# Reshaping an antibody interface on a bacterial acyltransferase

A tyrosine set in an aspartate-rich stretch is the most distinctive residue of this site, on a Terrabacteria group protein annotated as a phospholipid:diacylglycerol acyltransferase. The binder is an antibody Fv. The structures and outcomes described here are a structural model's predictions, plausible but never checked by experiment.

Target: MNCLVCSEQKHFYDQVRVRKEVFIIEQKVPIEEEYDVYDSDAIQFIVYDGEKPVGAARYRIVKKRGKIERVCILKEYRKKGVGRLLMNSMENHIKLHADVNELILNSQCTALDFYRRLGYQEFGDLFLDANIEHKSMKKLI

Starting antibody: VH: EVQLVESGGGLVKPGGSLKLSCAASGFSIFKYEMSWVRQTPEKRLELVAHIFGFLDIIYYPDTVKGRFTISRDNAKNTLYLQMSSLKSEDTAMYYCTRGRENGRALAYWGQGTTLTVSS VL: DIVMTQSHKFMSTSVGDRVSITCKASQDVDEDLAWYQQRPGQSPKLLIYSADNRYTGVPDRFTGSGSGTDFTFTISSVQAEDLAVYYCQQYHGYSYTFGGGTKLEIK

Predicted starting complex, target first:
């Protein structure tokens, strides 16, 4: 497993394809909600198993905080440490390259335990996004 | 060094068409925010068309929607603006622009090319 | 569309003075605001992005502040080469709109 910051055209297209498979095809998120203007603001991440793209995410800086978004892993690669690898890679990149001391994300309620194990704490109220219940989470770094 | 060079401006009669080109060098255009921004004779700046990053999502303000088409050829590293049904209000200096690294603020501007729409 | 208003079309100042230019958005734009300088006969140049971040190579005398709807651009000690028109611009969402510009004149 190898986690990369997207730098070449192939990396960006593979990143988009993993998000399509997970969010659009599997989770039925409308295409116009999955891809947005913030994709140009974000640093894009891709995870490969050999040549196969298997995980994707992005982060951007919002109000001096690292906002982690679009974390997704192909179904057959879940529960195999790919998510932890992806999150660790993004957090390390933020620490090295951004002048921020707090991370935020919006977790689907089914993924809260995954982020808790990574040291994120819930805050705010439950909300709906693409008809899926979410909860905001944060972590000091 | 990042450079943007616009070309294709000129004098056109109302109702006419014209295609602008923006040759980019020093970077590959495929992933960047790129826009056409015009400056009117009154010195007002207006977005004309925008391509959002590597996704090819496109925005047009209502003033040009249906008349203008932004496109790019990643192999030629060139951005285009096809304009049709031109009006006198379209008279302006047209700039090609690119967003900053990992952002949308317009960090790079070409020198511009002038379109005059006149009888 | 989000209307960006710069209340002063012209401002006169002297070398060494502090000057501030304001920009008001008709809607909340968070910190998605940029400031541009256009000297006579030149293309616009990015000075400030995300309301308060100086772009690479921009001198320390240029600063930005604000969030939401009210934004300020400040030159702490005006230089002769700062004769220009200054534009604010929001990039919140898909629509980009510019203020009408403020021309800084040096006495």
């Amino acid at each position: 497993m190898n986690c990369l910051v997207c730098s070449e055209q192939k990396h960006f297209y593979d990143q988009v394809r993993v998000r399509k498979e997970v969010f659009i095809i599997e989770q039925k998120v409308p295409i116009e909600e999955e891809y947005d203007v913030y994709d140009s603001d974000a640093i894009q991440f891709i995870v490969y198993d050999g040549e196969k793209p298997v995980g994707a995410a992005r982060y951007r800086i919002v109000k001096k905080r690292g906002k982690i978004e679009r974390v997704c892993i192909l179904k057959e690669y879940r529960k195999k440490g790919v998510g932890r690898l992806l999150m660790n890679s993004m957090e390390n990149h933020i620490k090295l390259h951004a002048d921020v001391n707090e991370l935020i994300l919006n977790s689907q309620c089914t993924a809260l335990d995954f982020y808790r194990r990574l040291g994120y704490q819930e805050f705010g109220d439950l909300f709906l996004d693409a008809n899926i219940e979410h909860k905001s989470m944060k972590k000091l770094i | 060094e990042v450079q943007l060079v616009e070309s294709g401006g000129g004098l056109v009669k109302p109702g006419g068409s014209l295609k602008l080109s923006c040759a980019a060098s020093g970077f590959s255009i495929f992933k960047y925010e790129m826009s056409w921004v015009r400056q009117t004779p009154e010195k007002r700046l207006e977005l004309v068309a925008h391509i959002f990053g590597f996704l090819d999502i496109i925005y047009y303000p209502d003033t040009v929607k249906g008349r203008f088409t932004i496109s790019r050829d990643n192999a030629k590293n060139t951005l285009y603006l096809q304009m049709s049904s031109l009006k006198s209000e379209d008279t302006a200096m047209y700039y090609c622009t690119r967003g900053r690294e990992n952002g949308r603020a317009l960090a790079y501007w070409g020198q511009g090319t002038t379109l005059t729409v006149s009888s | 569309d989000i209307v960006m208003t710069q209340s002063h079309k012209f401002m006169s100042t002297s070398v060494g003075d502090r000057v501030s230019i304001t920009c008001k958005a008709s809607q909340d734009v968070d910190e998605d605001l940029a400031w541009y300088q256009q000297r006579p006969g030149q293309s616009p140049k990015l000075l400030i992005y995300s309301a308060d971040n100086r772009y690479t190579g921009v001198p320390d005398r240029f600063t930005g502040s604000g969030s939401g709807t009210d934004f300020t651009f400040t030159i702490s000690s005006v230089q002769a080469e700062d004769l220009a028109v200054y534009y604010c611009q929001q990039y919140h969402g898909y629509s980009y709109t510019f203020g009408g510009g403020t021309k800084l004149e040096i006495k």

Numbering is sequential along each chain and follows no antibody scheme. That tyrosine is target Tyr38, in the run from Tyr35 to Asp41. At the start, the heavy-chain loops cover much of this run and a helix carrying target Phe12 and Val16, while the light chain reaches target Val37 and Lys63. Each trial is made on, and compared with, the parent sequence, meaning the best design so far.

## Trial 1: light-chain E31D

Light-chain E31D scores about level with the parent sequence and is not kept. Both glutamate and aspartate only graze target Lys63 from this CDR-L1 position, so shortening the acid changes little.

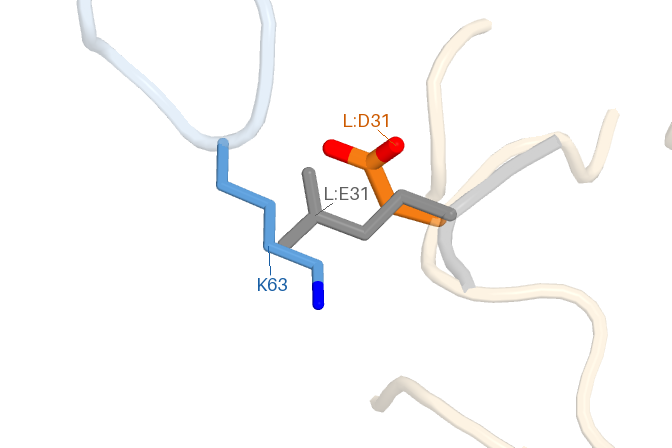
Light-chain E31D beside target Lys63, with the old side chain gray, the new one orange and the target blue. In every panel, a dashed line is a polar contact in that particular model; the text counts only contacts that most of the models share.

## Trial 2: light-chain D32Y

Light-chain D32Y ranks higher and enters the parent sequence. The CDR-L1 aspartate only brushes target Tyr38, whereas tyrosine rests against it and hydrogen-bonds to target Arg60. A ring tipped with a hydroxyl seems well suited to these aromatic and polar neighbors.

Other contacts form too. Heavy-chain Asn102 meets target Ile43, heavy-chain Arg104 meets target Ser40, and light-chain Glu31 hydrogen-bonds to the backbone of target Lys63.

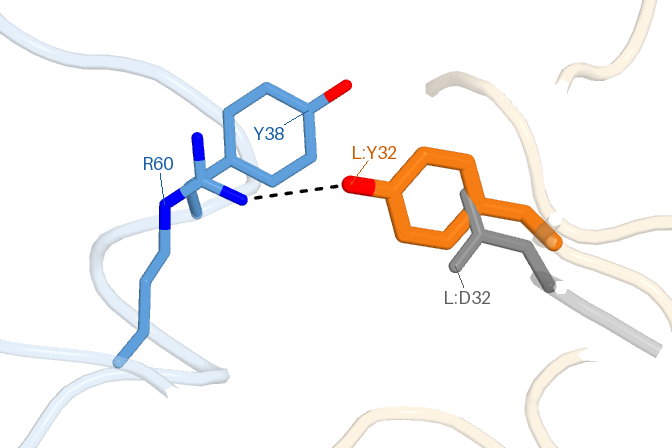
Light-chain D32Y with target Tyr38 and Arg60.

## Trial 3: heavy-chain G53I

Heavy-chain G53I scores far below the parent sequence and is dropped. The CDR-H2 glycine lies just within reach of target Ser40, and isoleucine adds only glancing contact with target Gln9 and Phe12. Its loop neighbors gain contacts, but heavy-chain Phe30 loses its hold on target Glu8, Gln9 and Phe12. The branched side chain probably disturbs how the loops sit against the helix.

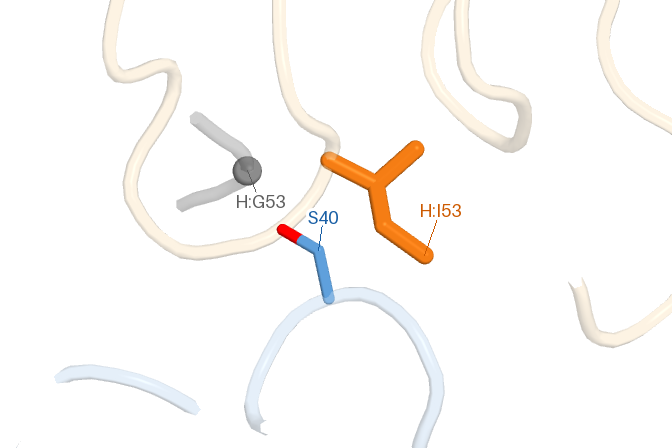
Heavy-chain G53I with target Ser40.

## Trial 4: heavy-chain R104V/light-chain Y94V

The calculation strongly disfavors heavy-chain R104V/light-chain Y94V, and neither swap is kept. In the parent sequence, the CDR-H3 arginine lies along target Val37, Ser40 and Asp41, making a salt bridge and a backbone hydrogen bond with the last. The CDR-L3 tyrosine also leans on target Val37.

With the two valines, the antibody cannot be placed reliably, so there are no new contacts to interpret. Lost reach and charge are plausible causes, but the swaps cannot be judged separately.

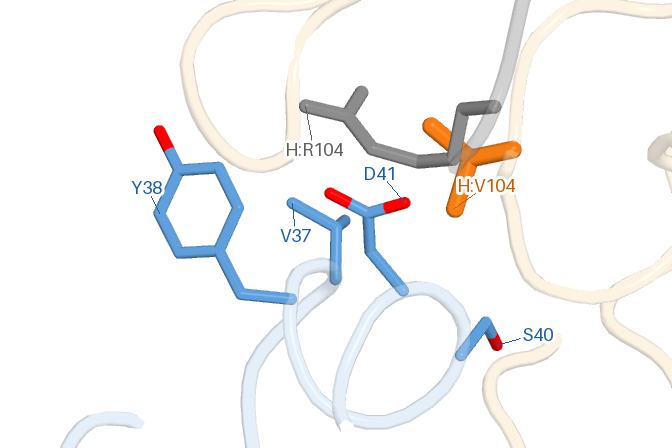
Heavy-chain R104V with target Val37, Tyr38, Ser40 and Asp41.

## Trial 5: heavy-chain N102Q

Heavy-chain N102Q leaves the ranking essentially unchanged, so asparagine stays. Either amide rests against target Ile43 from CDR-H3. A salt bridge between light-chain Asp52 and target Lys64 disappears without evident cost.

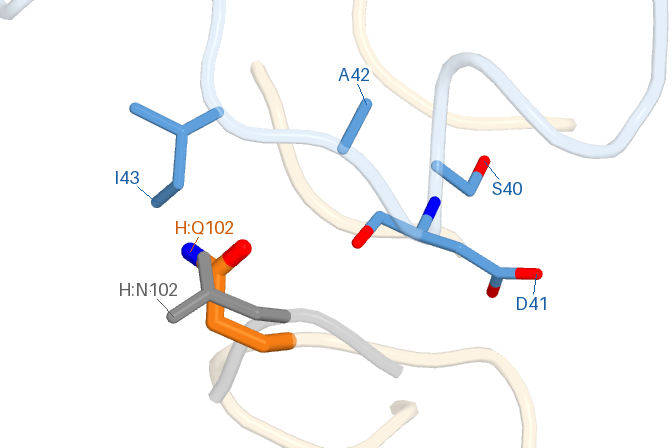
Heavy-chain N102Q with target Ser40, Asp41, Ala42 and Ile43.

## Trial 6: light-chain N53D

Light-chain N53D is neither favored nor disfavored, and the parent sequence stands. In CDR-L2, a hydrogen bond to target Lys64 becomes a salt bridge. The added attraction may be offset by the cost of taking water away from a carboxylate.

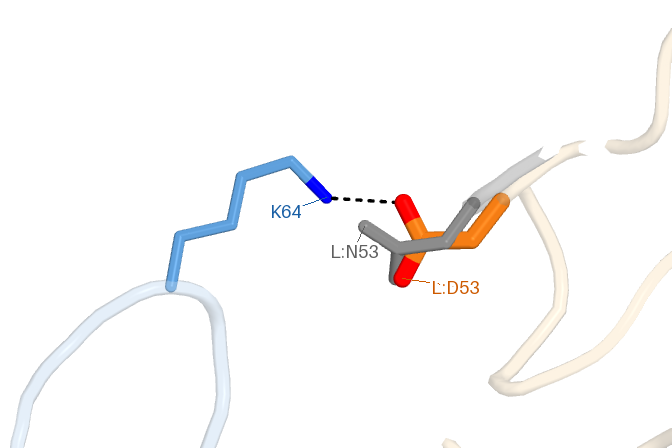
Light-chain N53D with target Lys64.

## Trial 7: heavy-chain R104K

Heavy-chain R104K is far inferior by the score and is discarded. Lysine keeps the positive charge but only skims target Val37, Tyr38, Ser40 and Asp41. The arginine's close packing, salt bridge and backbone hydrogen bond are gone. Charge alone seems insufficient here, and the longer reach and flat guanidinium group of arginine probably matter.

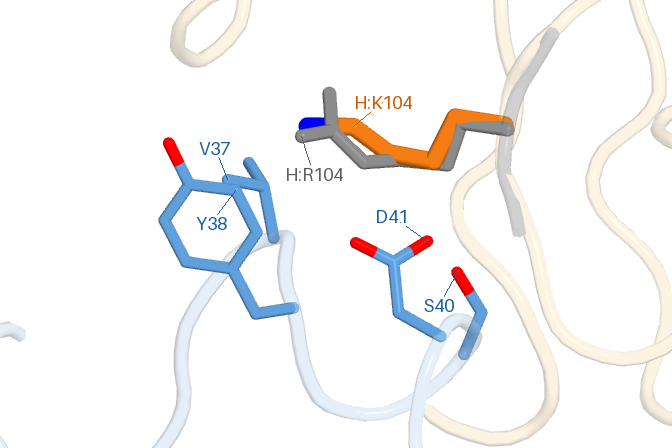
Heavy-chain R104K with target Val37, Tyr38, Ser40 and Asp41.

## Trial 8: heavy-chain F30Y/light-chain Y94D

With heavy-chain F30Y/light-chain Y94D, the design ranks lower, and both swaps are dropped. The new CDR-H1 tyrosine touches target Gln9 and hydrogen-bonds to its backbone, but gives up phenylalanine's contact with target Glu8 and Phe12. The light-chain aspartate scarcely reaches target Val37, where the original ring rests.

Heavy-chain Phe54 also loses target Asp39 and Gln44, and gains elsewhere, including hydrogen bonds to target Tyr38 and Ser40, do not compensate. Reduced aromatic packing is a reasonable explanation, though either swap could be responsible.

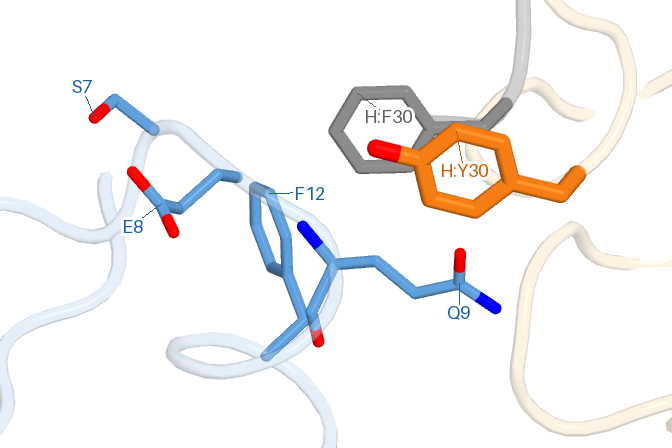
Heavy-chain F30Y with target Ser7, Glu8, Gln9 and Phe12.

## Trial 9: heavy-chain F52N/F54Y

Heavy-chain F52N/F54Y is superior by the score, and both CDR-H2 swaps are carried forward. Tyrosine at 54 keeps the ring against target Phe12 and Val16, leaves target Asp39, and turns simple contact with target Gln44 into a hydrogen bond. Asparagine at 52 gives up the packing against target Val37 and lightly touches target Ser40.

Meanwhile, heavy-chain Arg104 loses its packing and backbone hydrogen bond with target Asp41, and light-chain Asp30 loses its salt bridge to target Lys63. The new hydrogen bond may outweigh these losses, but the gain can only be assigned to the pair.

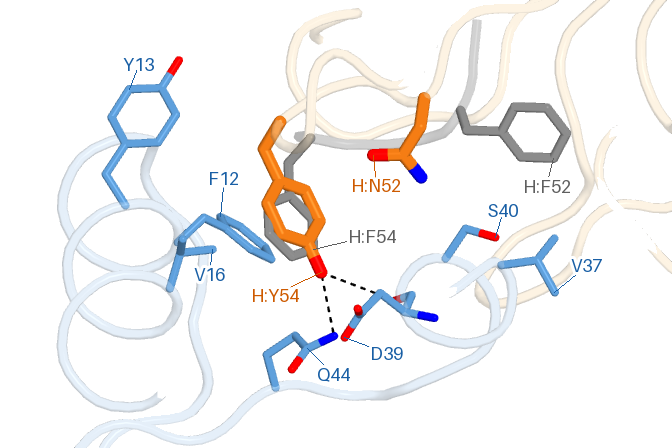
Heavy-chain F52N/F54Y with target Phe12, Tyr13, Val16, Val37, Asp39, Ser40 and Gln44.

## Trial 10: light-chain Y32T

Light-chain Y32T is expected to give a much weaker binder, so tyrosine stays. Threonine makes no stable target contact, and although it has a hydroxyl, it is presumably too short to reach target Tyr38 and Arg60.

Heavy-chain Arg104 gains a hydrogen bond to target Ser40 while heavy-chain Glu33 loses its own. Light-chain contacts with target Lys63 and Lys64 are also lost.

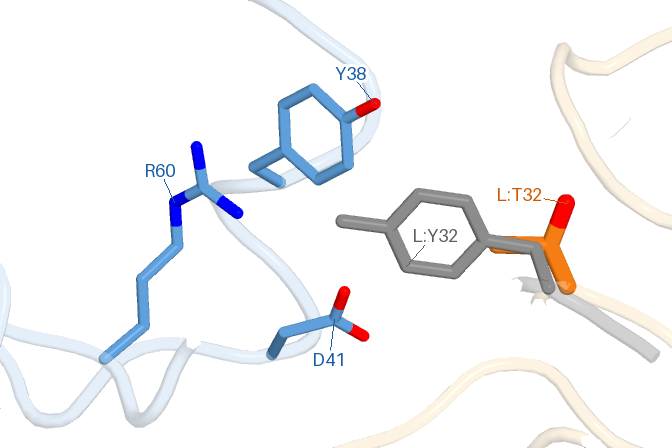
Light-chain Y32T with target Tyr38, Asp41 and Arg60.

## Trial 11: heavy-chain Y54V

Heavy-chain Y54V scores below the parent sequence and is set aside. Valine still meets target Phe12 and picks up Tyr13, but loses Val16 and the hydrogen bond to Gln44. Heavy-chain Leu55 leaves target Asp39, and light-chain Tyr94 loses a hydrogen bond to the backbone of target Val37. A small hydrophobe apparently cannot span this patch as a ring does.

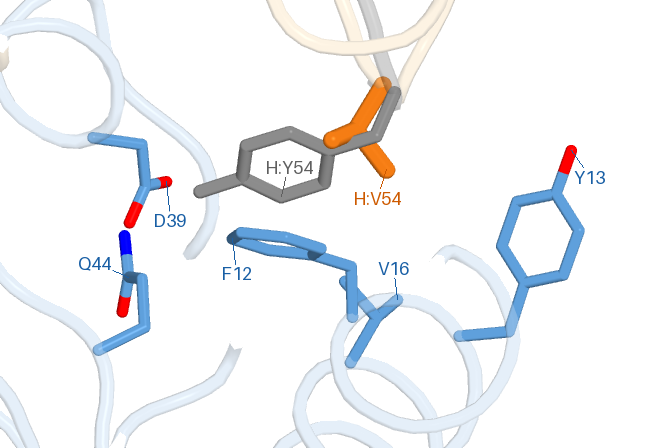
Heavy-chain Y54V with target Phe12, Tyr13, Val16, Asp39 and Gln44.

## Trial 12: heavy-chain N102F/light-chain G93P

Heavy-chain N102F/light-chain G93P is disfavored by the calculation and is not retained. Phenylalanine meets target Ile43, as asparagine does. Proline in CDR-L3 sits against target Val37 and Tyr38, where glycine only grazes the valine, and heavy-chain Ile57 gains target Asp36.

Against that extra packing, light-chain Tyr94 loses its hydrogen bond to the backbone of target Val37. Proline may constrain its neighbor unfavorably, but neither swap is tested alone.

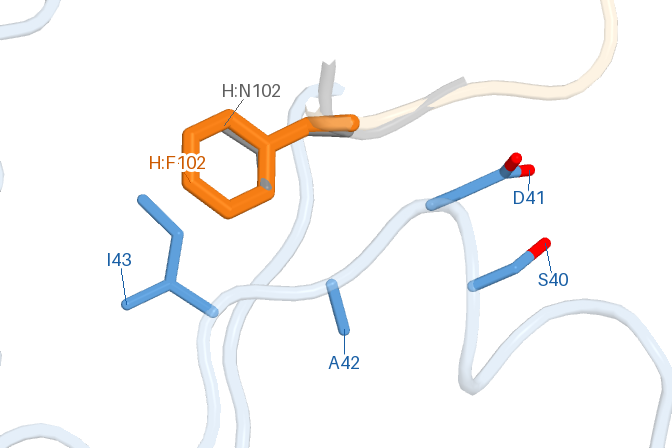
Heavy-chain N102F with target Ser40, Asp41, Ala42 and Ile43.

## Trial 13: heavy-chain E33T

Heavy-chain E33T scores above the parent sequence and is adopted. Threonine in CDR-H1 keeps the hydrogen bond to target Ser40 without glutamate's packing against it. Heavy-chain Leu55 and Ile57 settle against target Val16 and Tyr35 respectively, and light-chain Tyr94 gains target Asp36.

Target Ser40 lies between Asp39 and Asp41, so a short, neutral partner probably avoids charge repulsion and lets nearby loops approach.

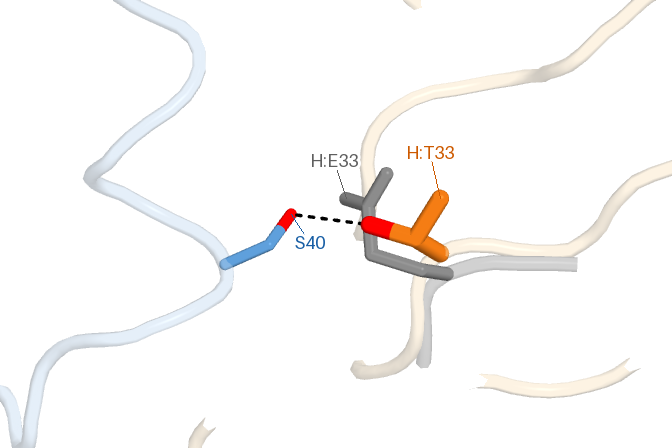
Heavy-chain E33T with target Ser40.

## Trial 14: light-chain Y32D

Light-chain Y32D, a return to the starting residue, ranks lower and is not kept. Aspartate hardly reaches target Tyr38 and loses the hydrogen bond to target Arg60. Heavy-chain Asn102 leaves target Ile43, and light-chain Glu31 and Tyr94 lose their hydrogen bonds to the target backbone. This largely mirrors trial 2, suggesting that the ring also helps seat the surrounding loops.

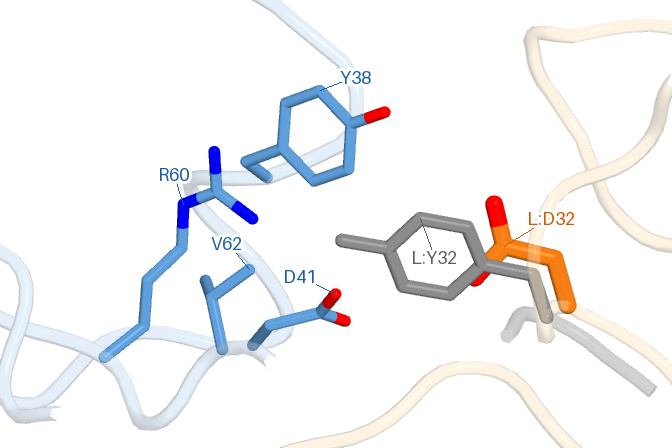
Light-chain Y32D with target Tyr38, Asp41, Arg60 and Val62.

## The design with light-chain D32Y and heavy-chain E33T/F52N/F54Y

The best design is the one from trial 13. It ranks far higher than the start, and its interface is predicted with confidence.

Final antibody: VH: EVQLVESGGGLVKPGGSLKLSCAASGFSIFKYTMSWVRQTPEKRLELVAHINGYLDIIYYPDTVKGRFTISRDNAKNTLYLQMSSLKSEDTAMYYCTRGRENGRALAYWGQGTTLTVSS VL: DIVMTQSHKFMSTSVGDRVSITCKASQDVDEYLAWYQQRPGQSPKLLIYSADNRYTGVPDRFTGSGSGTDFTFTISSVQAEDLAVYYCQQYHGYSYTFGGGTKLEIK

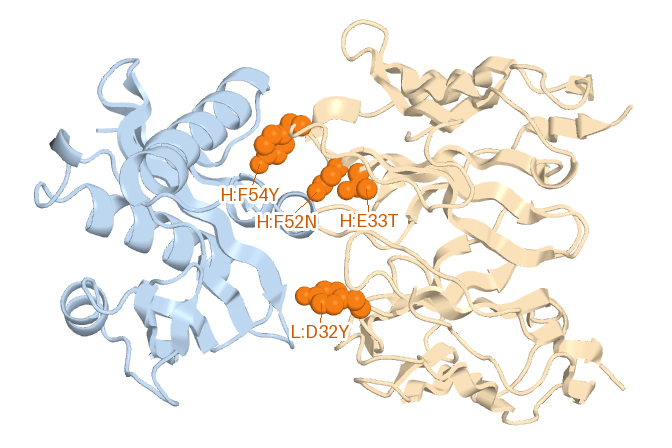
The whole final complex, with the target pale blue, the binder pale orange and side chains that differ from the start as orange spheres.

## What this target wants

The predictions favor tyrosine at light-chain 32, against target Tyr38 and Arg60, and arginine at heavy-chain 104, paired with target Asp41. They also favor a ring at heavy-chain 54 across target Phe12 and Val16, where tyrosine can hydrogen-bond to target Gln44.

Around target Ser40, the preferred partners are small, neutral and polar. Heavy-chain Thr33 and Asn52 both hydrogen-bond to it in the final model, though the asparagine is never tested alone. Heavy-chain Phe30, Leu55 and Ile57 and light-chain Tyr94 supply the surrounding packing, but their individual worth is not isolated.

The predictions argue against shrinking the tyrosines at light-chain 32 and heavy-chain 54, treating lysine as a substitute for heavy-chain Arg104, or putting a bulky branched residue at heavy-chain Gly53. Conservative swaps facing target Ile43, Lys63 and Lys64 make little predicted difference.